Reading a WYL domain's strand face through one minibinder

An exposed tryptophan on a strand is an inviting feature for a binder: broad, flat and mostly nonpolar, yet able to hydrogen-bond at its edge. The target here, a WYL domain-containing protein from a marine sediment metagenome, has one, and the binder is a 74-residue helical minibinder. Nobody has measured binding for any of these designs; the structures and the effects described are all output from a structure prediction model.

Target sequence: MKLYNIASSLILEVASRNDIMDGMHQRRIMELYYDDDEDPGGKGRRWIQMYCYGISKAGNDVVRVYQVGGDTKTIQPGWKLFRVDRMNNLRKLSGTFDESKPLFNPNGDKDMINIHYITQFDN
Starting binder sequence: MKTLKEIAEELLEKHPEFRERLKETLKMSKKEAYEARKAMAEEVAEDEDEPPVALVAFQYEADRLARYYSEYNQ

Backbone model:
């Protein structure tokens, strides 16, 4: 149905800088729909912890995340680099994290030329 | 708002048998461990929108256990 296709395509809203900053400041567990053309399991929901937000060497706005789960057949859990323009319907879940994952770099990210924000931990 | 540590502690206090199940997931492949932990999260979730939080908490505890055993495992 043409109407159903139009409605389905309009439910995806790309994450804003404010959505990302708000989730990172609060160290919230986040849910989103990730539009990854190269994911063999297809596009789908992801559950993540956001760690570093900036600009990649290719010039894209990106977020370094630890993906804890989702509707994907790629390897998880693990570190991923998400393009912001592929992050849709970003929302906060009801939990926070107060400890960084192993291999977190609190000084930056080797794949970013500019850093907008790095998640802060109280220890 | 609860941290993952607090959520994991509450879940494992209510379901002490999950401690051994989580330890067993450390022996599995990454894919198998993820599916086992997802199943555990679905067992404790009271509605279909909450399993992600429980899953994240179990992943937190599994990571903690893996570090502990890598440092002190004989």
């Amino acid at each position: 149905m043409k109407l159903y296709n139009i409605a389905s395509s309009l439910i995806l809203e790309v994450a804003s800088r404010n959505d990302i900053m708000d989730g990172m400041h609060q160290r919230r567990i986040m849910e989103l729909y990730y539009d990854d053309d190269e994911d063999p399991g297809g596009k789908g929901r992801r559950w993540i912890q956001m760690y570093c937000y900036g600009i990649s060497k290719a010039g894209n706005d990106v977020v370094r995340v630890y993906q804890v789960g989702g509707d994907t057949k790629t390897i998880q859990p693990g570190w991923k680099l998400f393009r912001v323009d592929r992050m849709n319907n970003l929302r906060k879940l009801s939990g926070t994290f107060d400890e960084s994952k192993p291999l977190f770099n609190p000084n930056g990210d080797k794949d970013m030329i500019n850093i907008h924000y790095i998640t802060q931990f109280d220890n | 708002m609860k941290t993952l540590k607090e959520i994991a502690e509450e879940l494992l206090e209510k379901h002490p048998e999950f401690r051994e199940r989580l330890k067993e997931t450390l022996k599995m492949s990454k894919k198998e461990a993820y599916e086992a932990r997802k199943a555990m999260a679905e067992e404790v979730a009271e509605d279909e929108d909450e399993p992600p939080v429980a899953l994240v908490a179990f992943q937190y505890e599994a990571d903690r256990l893996a570090r502990y055993y890598s440092e002190y495992n004989q």

The tryptophan is W47 of the target. Around it, the strands offer I48, Q49, V68 and two glycines, G69 and G70. Loops frame them: I29 on one side, P77 on another, and a long stretch from R91 to K101 that mixes nonpolar F97 with charged D98 and E99.

In the starting design, the binder's N-terminus runs along that long loop, where K2 and L4 pair backbone to backbone with T96, and L4 also rests on I29 and F97. From helix 3, Y34 covers G69 and hydrogen-bonds to the backbone of G70. Helix 4 crosses the strands, with P52 and L55 against W47, V56 against I29 and V68, and Q59 against P77. This design is the initial reference.

R64K swaps one positive side chain for another on helix 4, where R64 has no steady contact with the target. There is no predicted change, and the reference stands. K64 has no steady contact either, which fits a swap that keeps the charge.

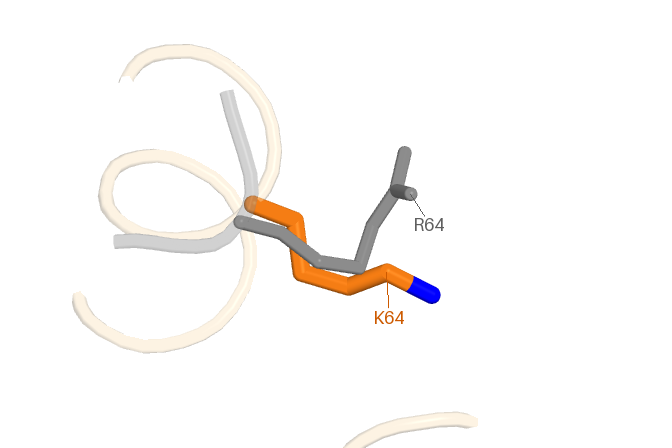
Close-up of R64K, with the old side chain gray and the new one orange; target residues are blue in these views, but none is close enough to be drawn here. Only one of the repeated predictions is pictured each time, with dashes for its possible hydrogen bonds; the discussion ignores those that don't recur across predictions.

K30F changes helix 3, where K30 lies against the target's I75. The result is a predicted loss, so K30 stays. F30 moves to P77, and the binder's E50 gains a hydrogen bond to S94. The contacts don't explain the loss.

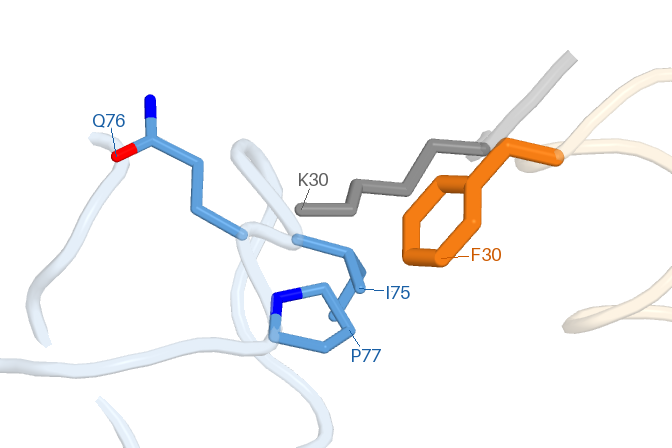
Close-up of K30F with target residues I75, Q76 and P77.

Q59Y puts an aromatic ring on helix 4 where Q59 touches P77. This is a predicted gain, and Y59 is carried forward in the new reference. Y59 reaches V68 as well as P77, while K30 also meets P77, Y34 hydrogen-bonds to Q76 and L55 touches V68. A likely reason is that the larger aromatic side chain covers more nonpolar surface.

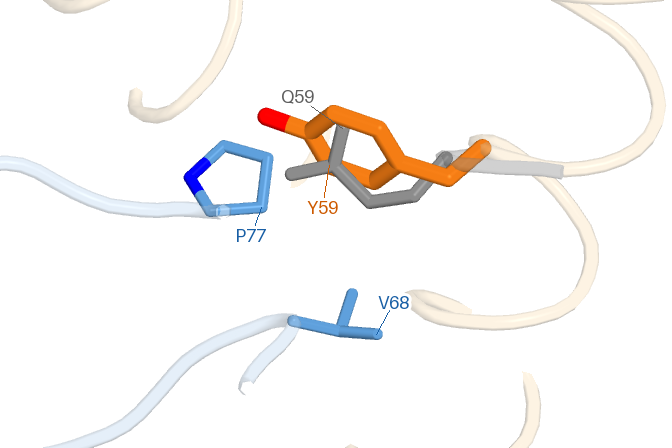
Close-up of Q59Y with target residues V68 and P77.

L55K/Y59F makes two replacements on helix 4. L55 sits against W47 and V68, and Y59 against V68 and P77. The model gives a large predicted loss, and neither is kept. K55 still touches W47 but comes near R45, F59 keeps only P77, and the whole pose shifts, with L4 leaving F97. Repulsion between K55 and the target's R45 is a plausible cause, though the pair doesn't separate the two effects.

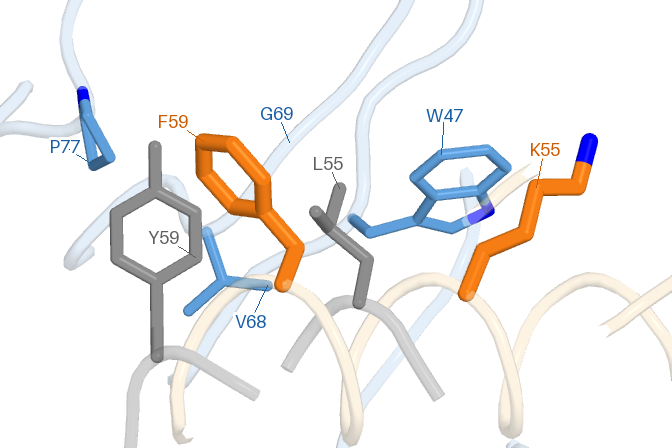
Close-up of L55K/Y59F with target residues W47, V68, G69 and P77.

R64K returns, now alongside Y59. R64 still has no steady contact with the target. This time there is a large predicted loss, and R64 remains. The model no longer settles on a placement it trusts, and nothing in the contacts says why so mild a swap should matter here.

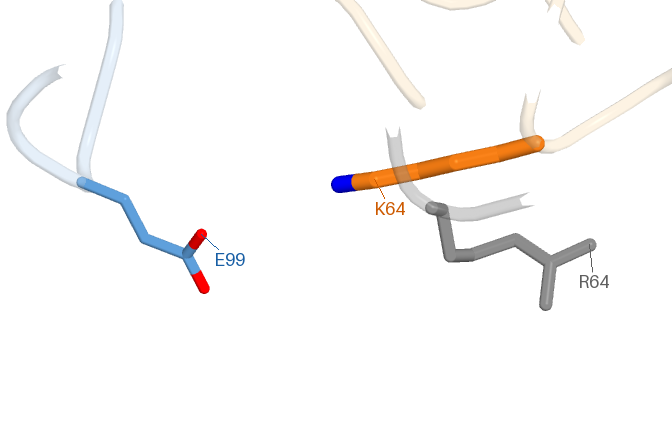
Close-up of R64K with target residue E99.

V56F enlarges a side chain at the center of helix 4, where V56 touches I29 and V68. It brings a large predicted loss, and the reference keeps V56. The placement is again uncertain, so its contacts can't be read reliably; a bulkier ring may not fit the space as the helix currently sits.

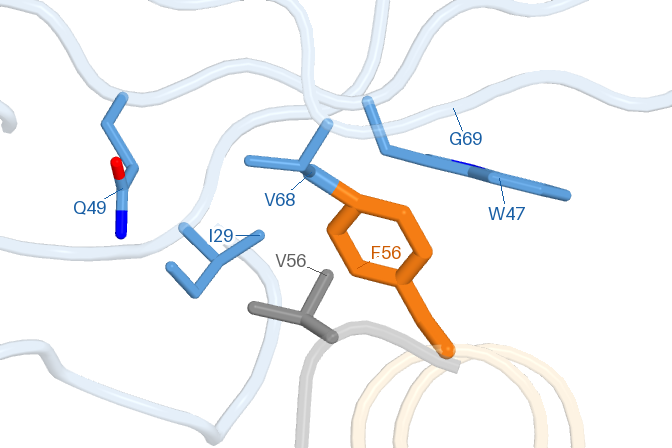
Close-up of V56F with target residues I29, W47, Q49, V68 and G69.

P51I/R64K pairs a change near the start of helix 4 with the lysine swap. Neither P51 nor R64 holds a steady contact. The design shows no predicted change, and the reference is kept. The new side chains make no steady contact either, and Y34 loses its hydrogen bond to Q76, apparently at little cost.

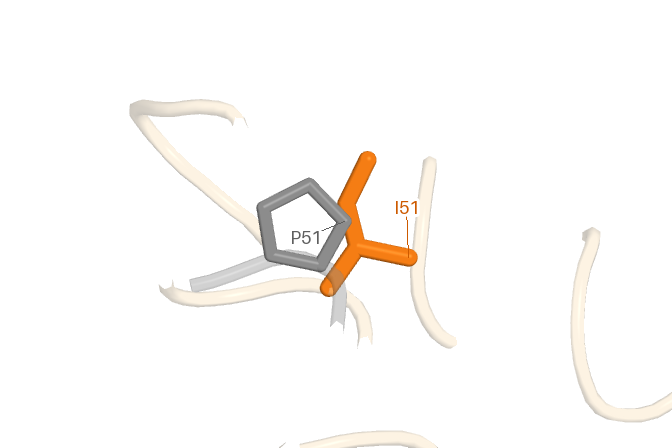
Close-up of P51I, with no target residue close enough to be drawn.

V56F/R64K combines the phenylalanine with the same lysine. V56 touches I29 and V68; R64 touches nothing steadily. A large predicted loss follows, and both are dropped. Neither new side chain is placed with confidence, so this design can't tell their effects apart, although each alone gave a similar result in this reference.

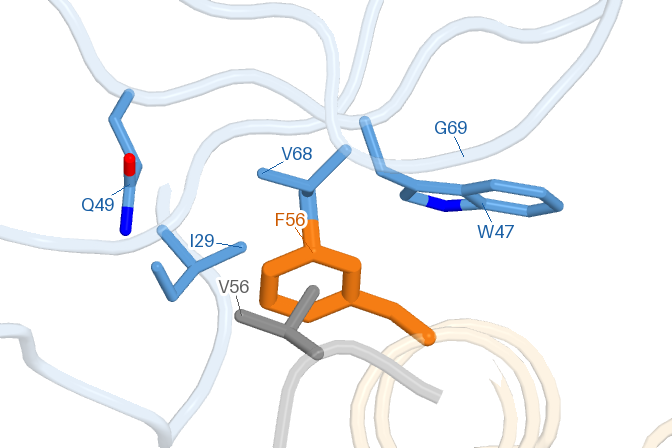
Close-up of V56F with target residues I29, W47, Q49, V68 and G69.

L4Y/I7T alters helix 1. L4 rests on I29 and F97 while its backbone pairs with T96; I7 only grazes S94 and G95. The prediction is a large loss, and L4 and I7 stay. Y4 keeps the backbone pairing and F97, adds T96 and a side-chain hydrogen bond to the backbone of E99, but leaves I29. T7 has no steady contact, and K30 loses I75 and P77. Less nonpolar cover over I29 may be part of the cause.

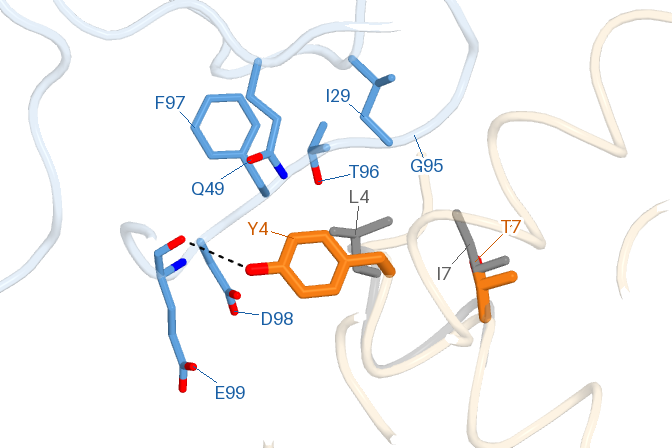
Close-up of L4Y/I7T with target residues I29, Q49, T96, F97 and E99 among those drawn.

Y59V trades the ring at 59 for a small branched side chain, at the spot where Y59 spans V68 and P77. This gives a large predicted loss, and Y59 is retained. V59 only grazes V68 and misses P77. The pose shifts: K5 gains a salt bridge with E99 and Y60 a hydrogen bond to Q49, but L4 leaves F97 and T3 leaves D98. Valine is probably too short to cover both residues.

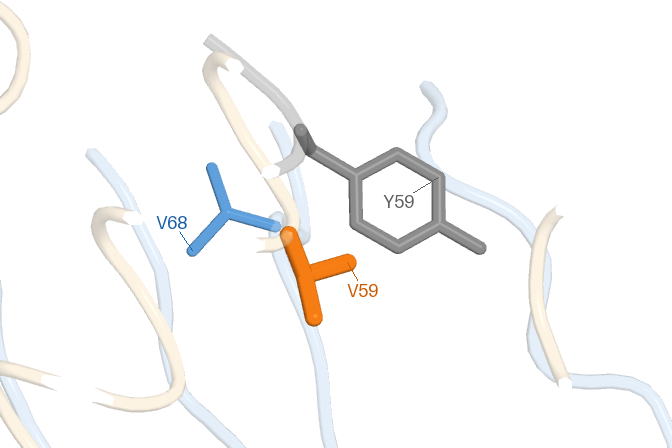
Close-up of Y59V with target residue V68, the old binder laid onto the new pose.

D49E/Y60L makes two changes on helix 4. D49 forms a salt bridge with the target's R91, and Y60 lightly touches E99. The pair gives a predicted loss and is not adopted. E49 has no steady contact, while L60 lies on V68. The pose shifts, and L4 and K30 lose contacts. Losing the charge pairing with R91 may contribute, but Y60L can't be ruled out.

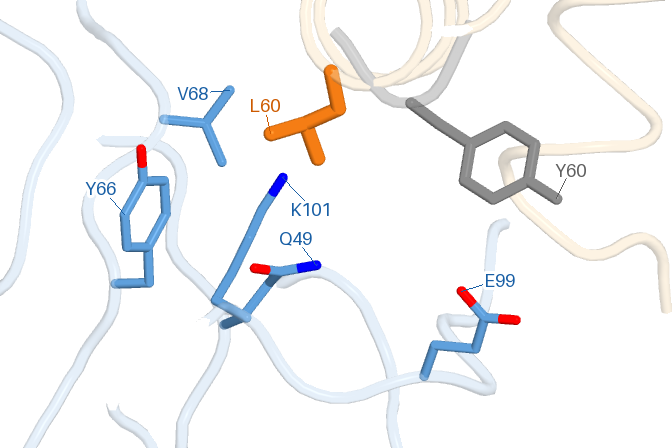
Close-up of Y60L with target residues Q49, Y66, V68, E99 and K101.

K30D/Y59E brings in two acids. K30 touches I75 and P77, and its side chain hydrogen-bonds to the backbone of P77; Y59 covers V68 and P77. The outcome is a predicted loss, leaving the reference as it was. D30 comes only loosely near Q76, and E59 keeps V68 but not P77. Charged, shorter side chains are a poor match for proline's nonpolar surface, though the two effects remain entangled.

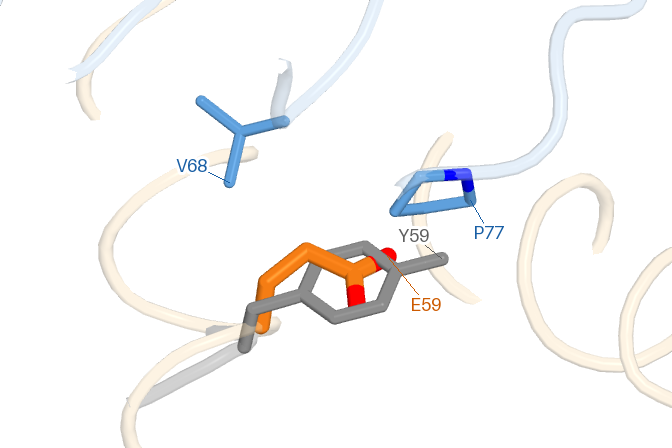
Close-up of Y59E with target residues V68 and P77.

L4Q/K30W changes helices 1 and 3 together. L4 holds I29, F97 and the T96 backbone; K30 holds I75 and P77. There is a large predicted loss, and both originals stay. Q4 keeps I29 and the backbone pairing but loses F97, while W30 swings to T72 and Q76. The pose shifts and Y34 gives up G69. Glutamine's polarity is a plausible handicap beside F97, but W30 may matter as much.

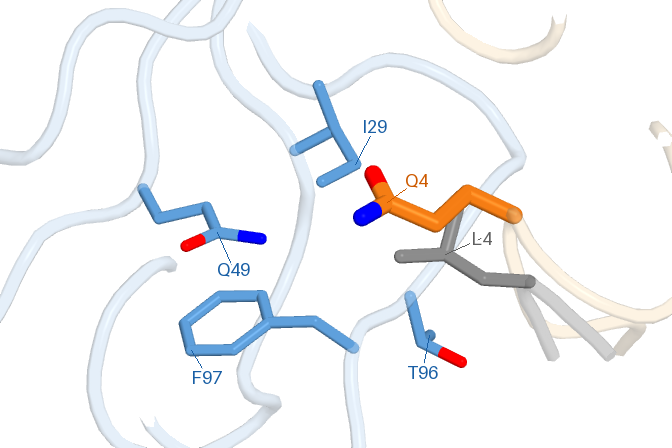
Close-up of L4Q with target residues I29, Q49, T96 and F97.

L4N/Y34L replaces L4, with its contacts to I29, F97 and T96, and Y34, which touches G69 and Q76 and hydrogen-bonds to Q76 and the backbone of G70. This is another large predicted loss, and neither replacement is carried forward. N4 hydrogen-bonds through its side chain to the backbone of T96 and also to D98, but L34 has no steady contact. The pose shifts, and K2 loses its pairing with T96. Leucine can't replace tyrosine's hydrogen bonds, which may account for some of the loss.

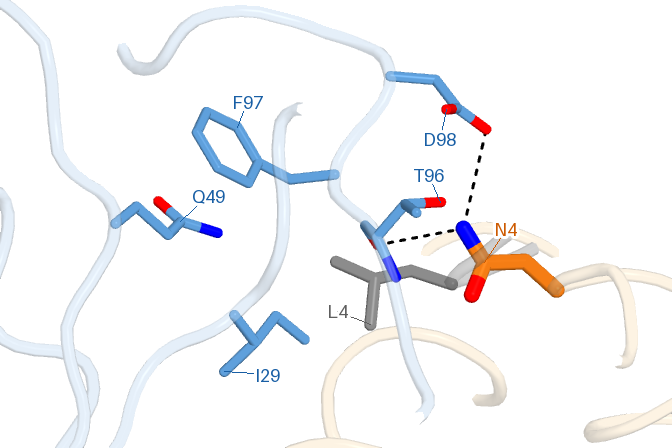
Close-up of L4N with target residues I29, Q49, T96, F97 and D98.

K30M/D49M removes two charges: K30, which touches I75 and P77, and D49, which pairs with R91. The model sees no predicted change, so the reference is unchanged. M30 rests on Q76 and P77, M49 has no steady contact, and Y34 loses its bond to Q76. Methionine's long nonpolar chain may suit P77 well enough, or opposing effects may cancel.

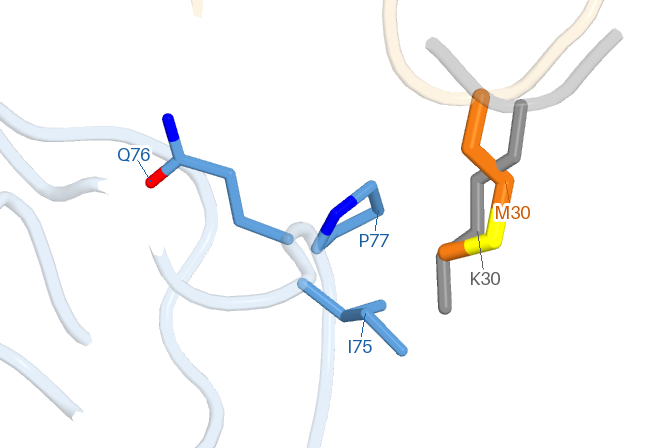
Close-up of K30M with target residues I75, Q76 and P77.

K30Q puts a neutral polar side chain where K30 reaches I75 and P77. It yields a predicted loss, and K30 stays. Q30 hydrogen-bonds to the backbone of T74 and touches I75 and Q76, but P77 is left uncovered and L55 loses V68. The shorter side chain perhaps trades away useful nonpolar contact.

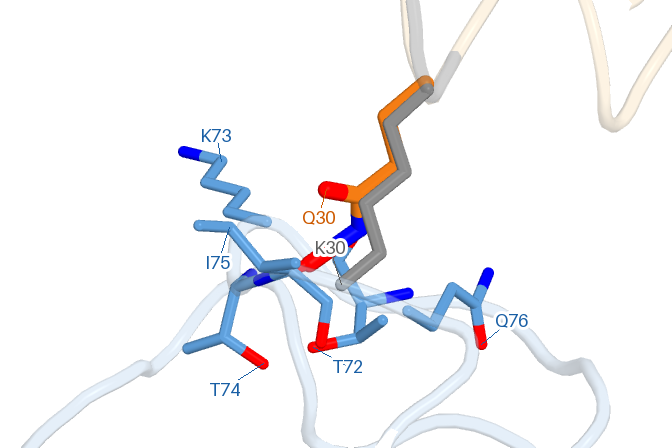
Close-up of K30Q with target residues T72, K73, T74, I75 and Q76, the old binder laid onto the new pose.

D49K reverses the charge opposite the target's R91, where D49 makes its salt bridge. The effect is a large predicted loss, and D49 is kept. K49 finds no steady partner, the pose shifts, and L4 and K30 lose contacts. Two positive charges facing each other would be expected to repel.

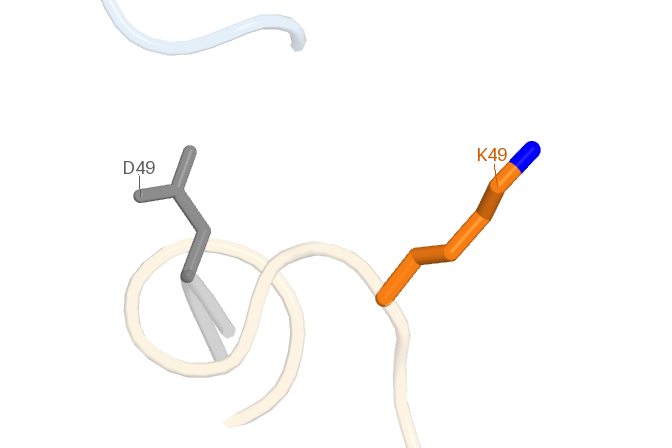
Close-up of D49K, the old binder laid onto the new pose, with no target residue close enough to be drawn.

P51I/V56F joins two replacements on helix 4: P51 has no steady contact, and V56 touches I29 and V68. The result is a large predicted gain, and both enter the reference. F56 now spreads over I29, W47, I48, Q49 and V68, while I51 lightly meets W47. Y34 gains P77 and V53 gains I29, though K30 loses I75 and P77. The aromatic ring likely covers more of the nonpolar strand face. Since V56F without P51I gave large predicted losses, the gain seems to depend on the pair.

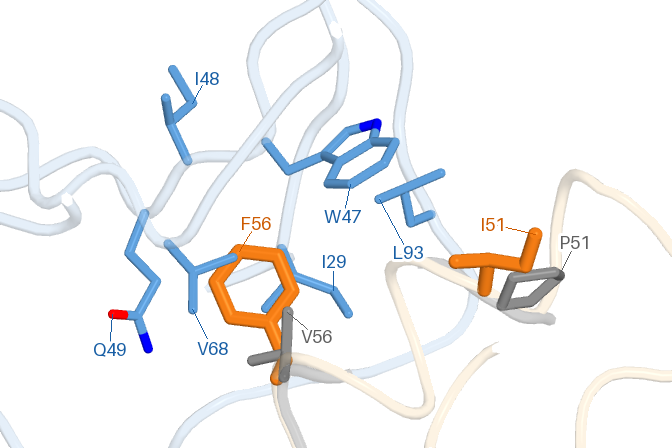
Close-up of P51I/V56F with target residues I29, W47, I48, Q49, V68 and L93.

The best design of the run is therefore the start plus Q59Y, P51I and V56F, with a large predicted gain over the starting design.

Final binder sequence: MKTLKEIAEELLEKHPEFRERLKETLKMSKKEAYEARKAMAEEVAEDEDEIPVALFAFYYEADRLARYYSEYNQ

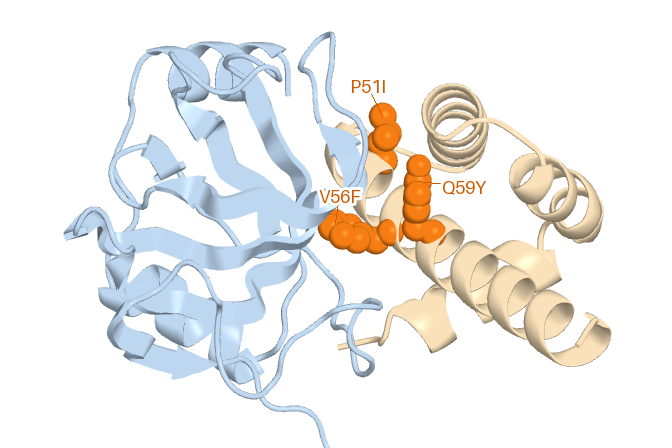
The whole final complex, target pale blue and binder pale orange, with the side chains that differ from the start as orange spheres.

What does this target want from a binder? The predictions favor a nonpolar, partly aromatic helix 4 across the strands. Position 56 is best as phenylalanine, but only alongside I51; P51I was never tried entirely alone. Position 59 favors tyrosine, the only side chain tried there that covers both V68 and P77. Leucine at 55 suits W47 and V68, and a lysine there risks crowding R45.

At the edges, L4 combines nonpolar contact with I29 and F97 and backbone pairing with T96. Every replacement at L4 came with a large predicted loss, but always beside a second edit. Y34 suits the glycine strand, with the same caution. An acid at 49 can pair with R91; methionine was tolerated in combination, while lysine is best avoided. Position 30 is less clear: lysine or methionine looks acceptable, glutamine and phenylalanine less so, and the final design keeps lysine without its earlier contacts. R64 is safest left alone, since R64K gave mixed results that the contacts don't explain.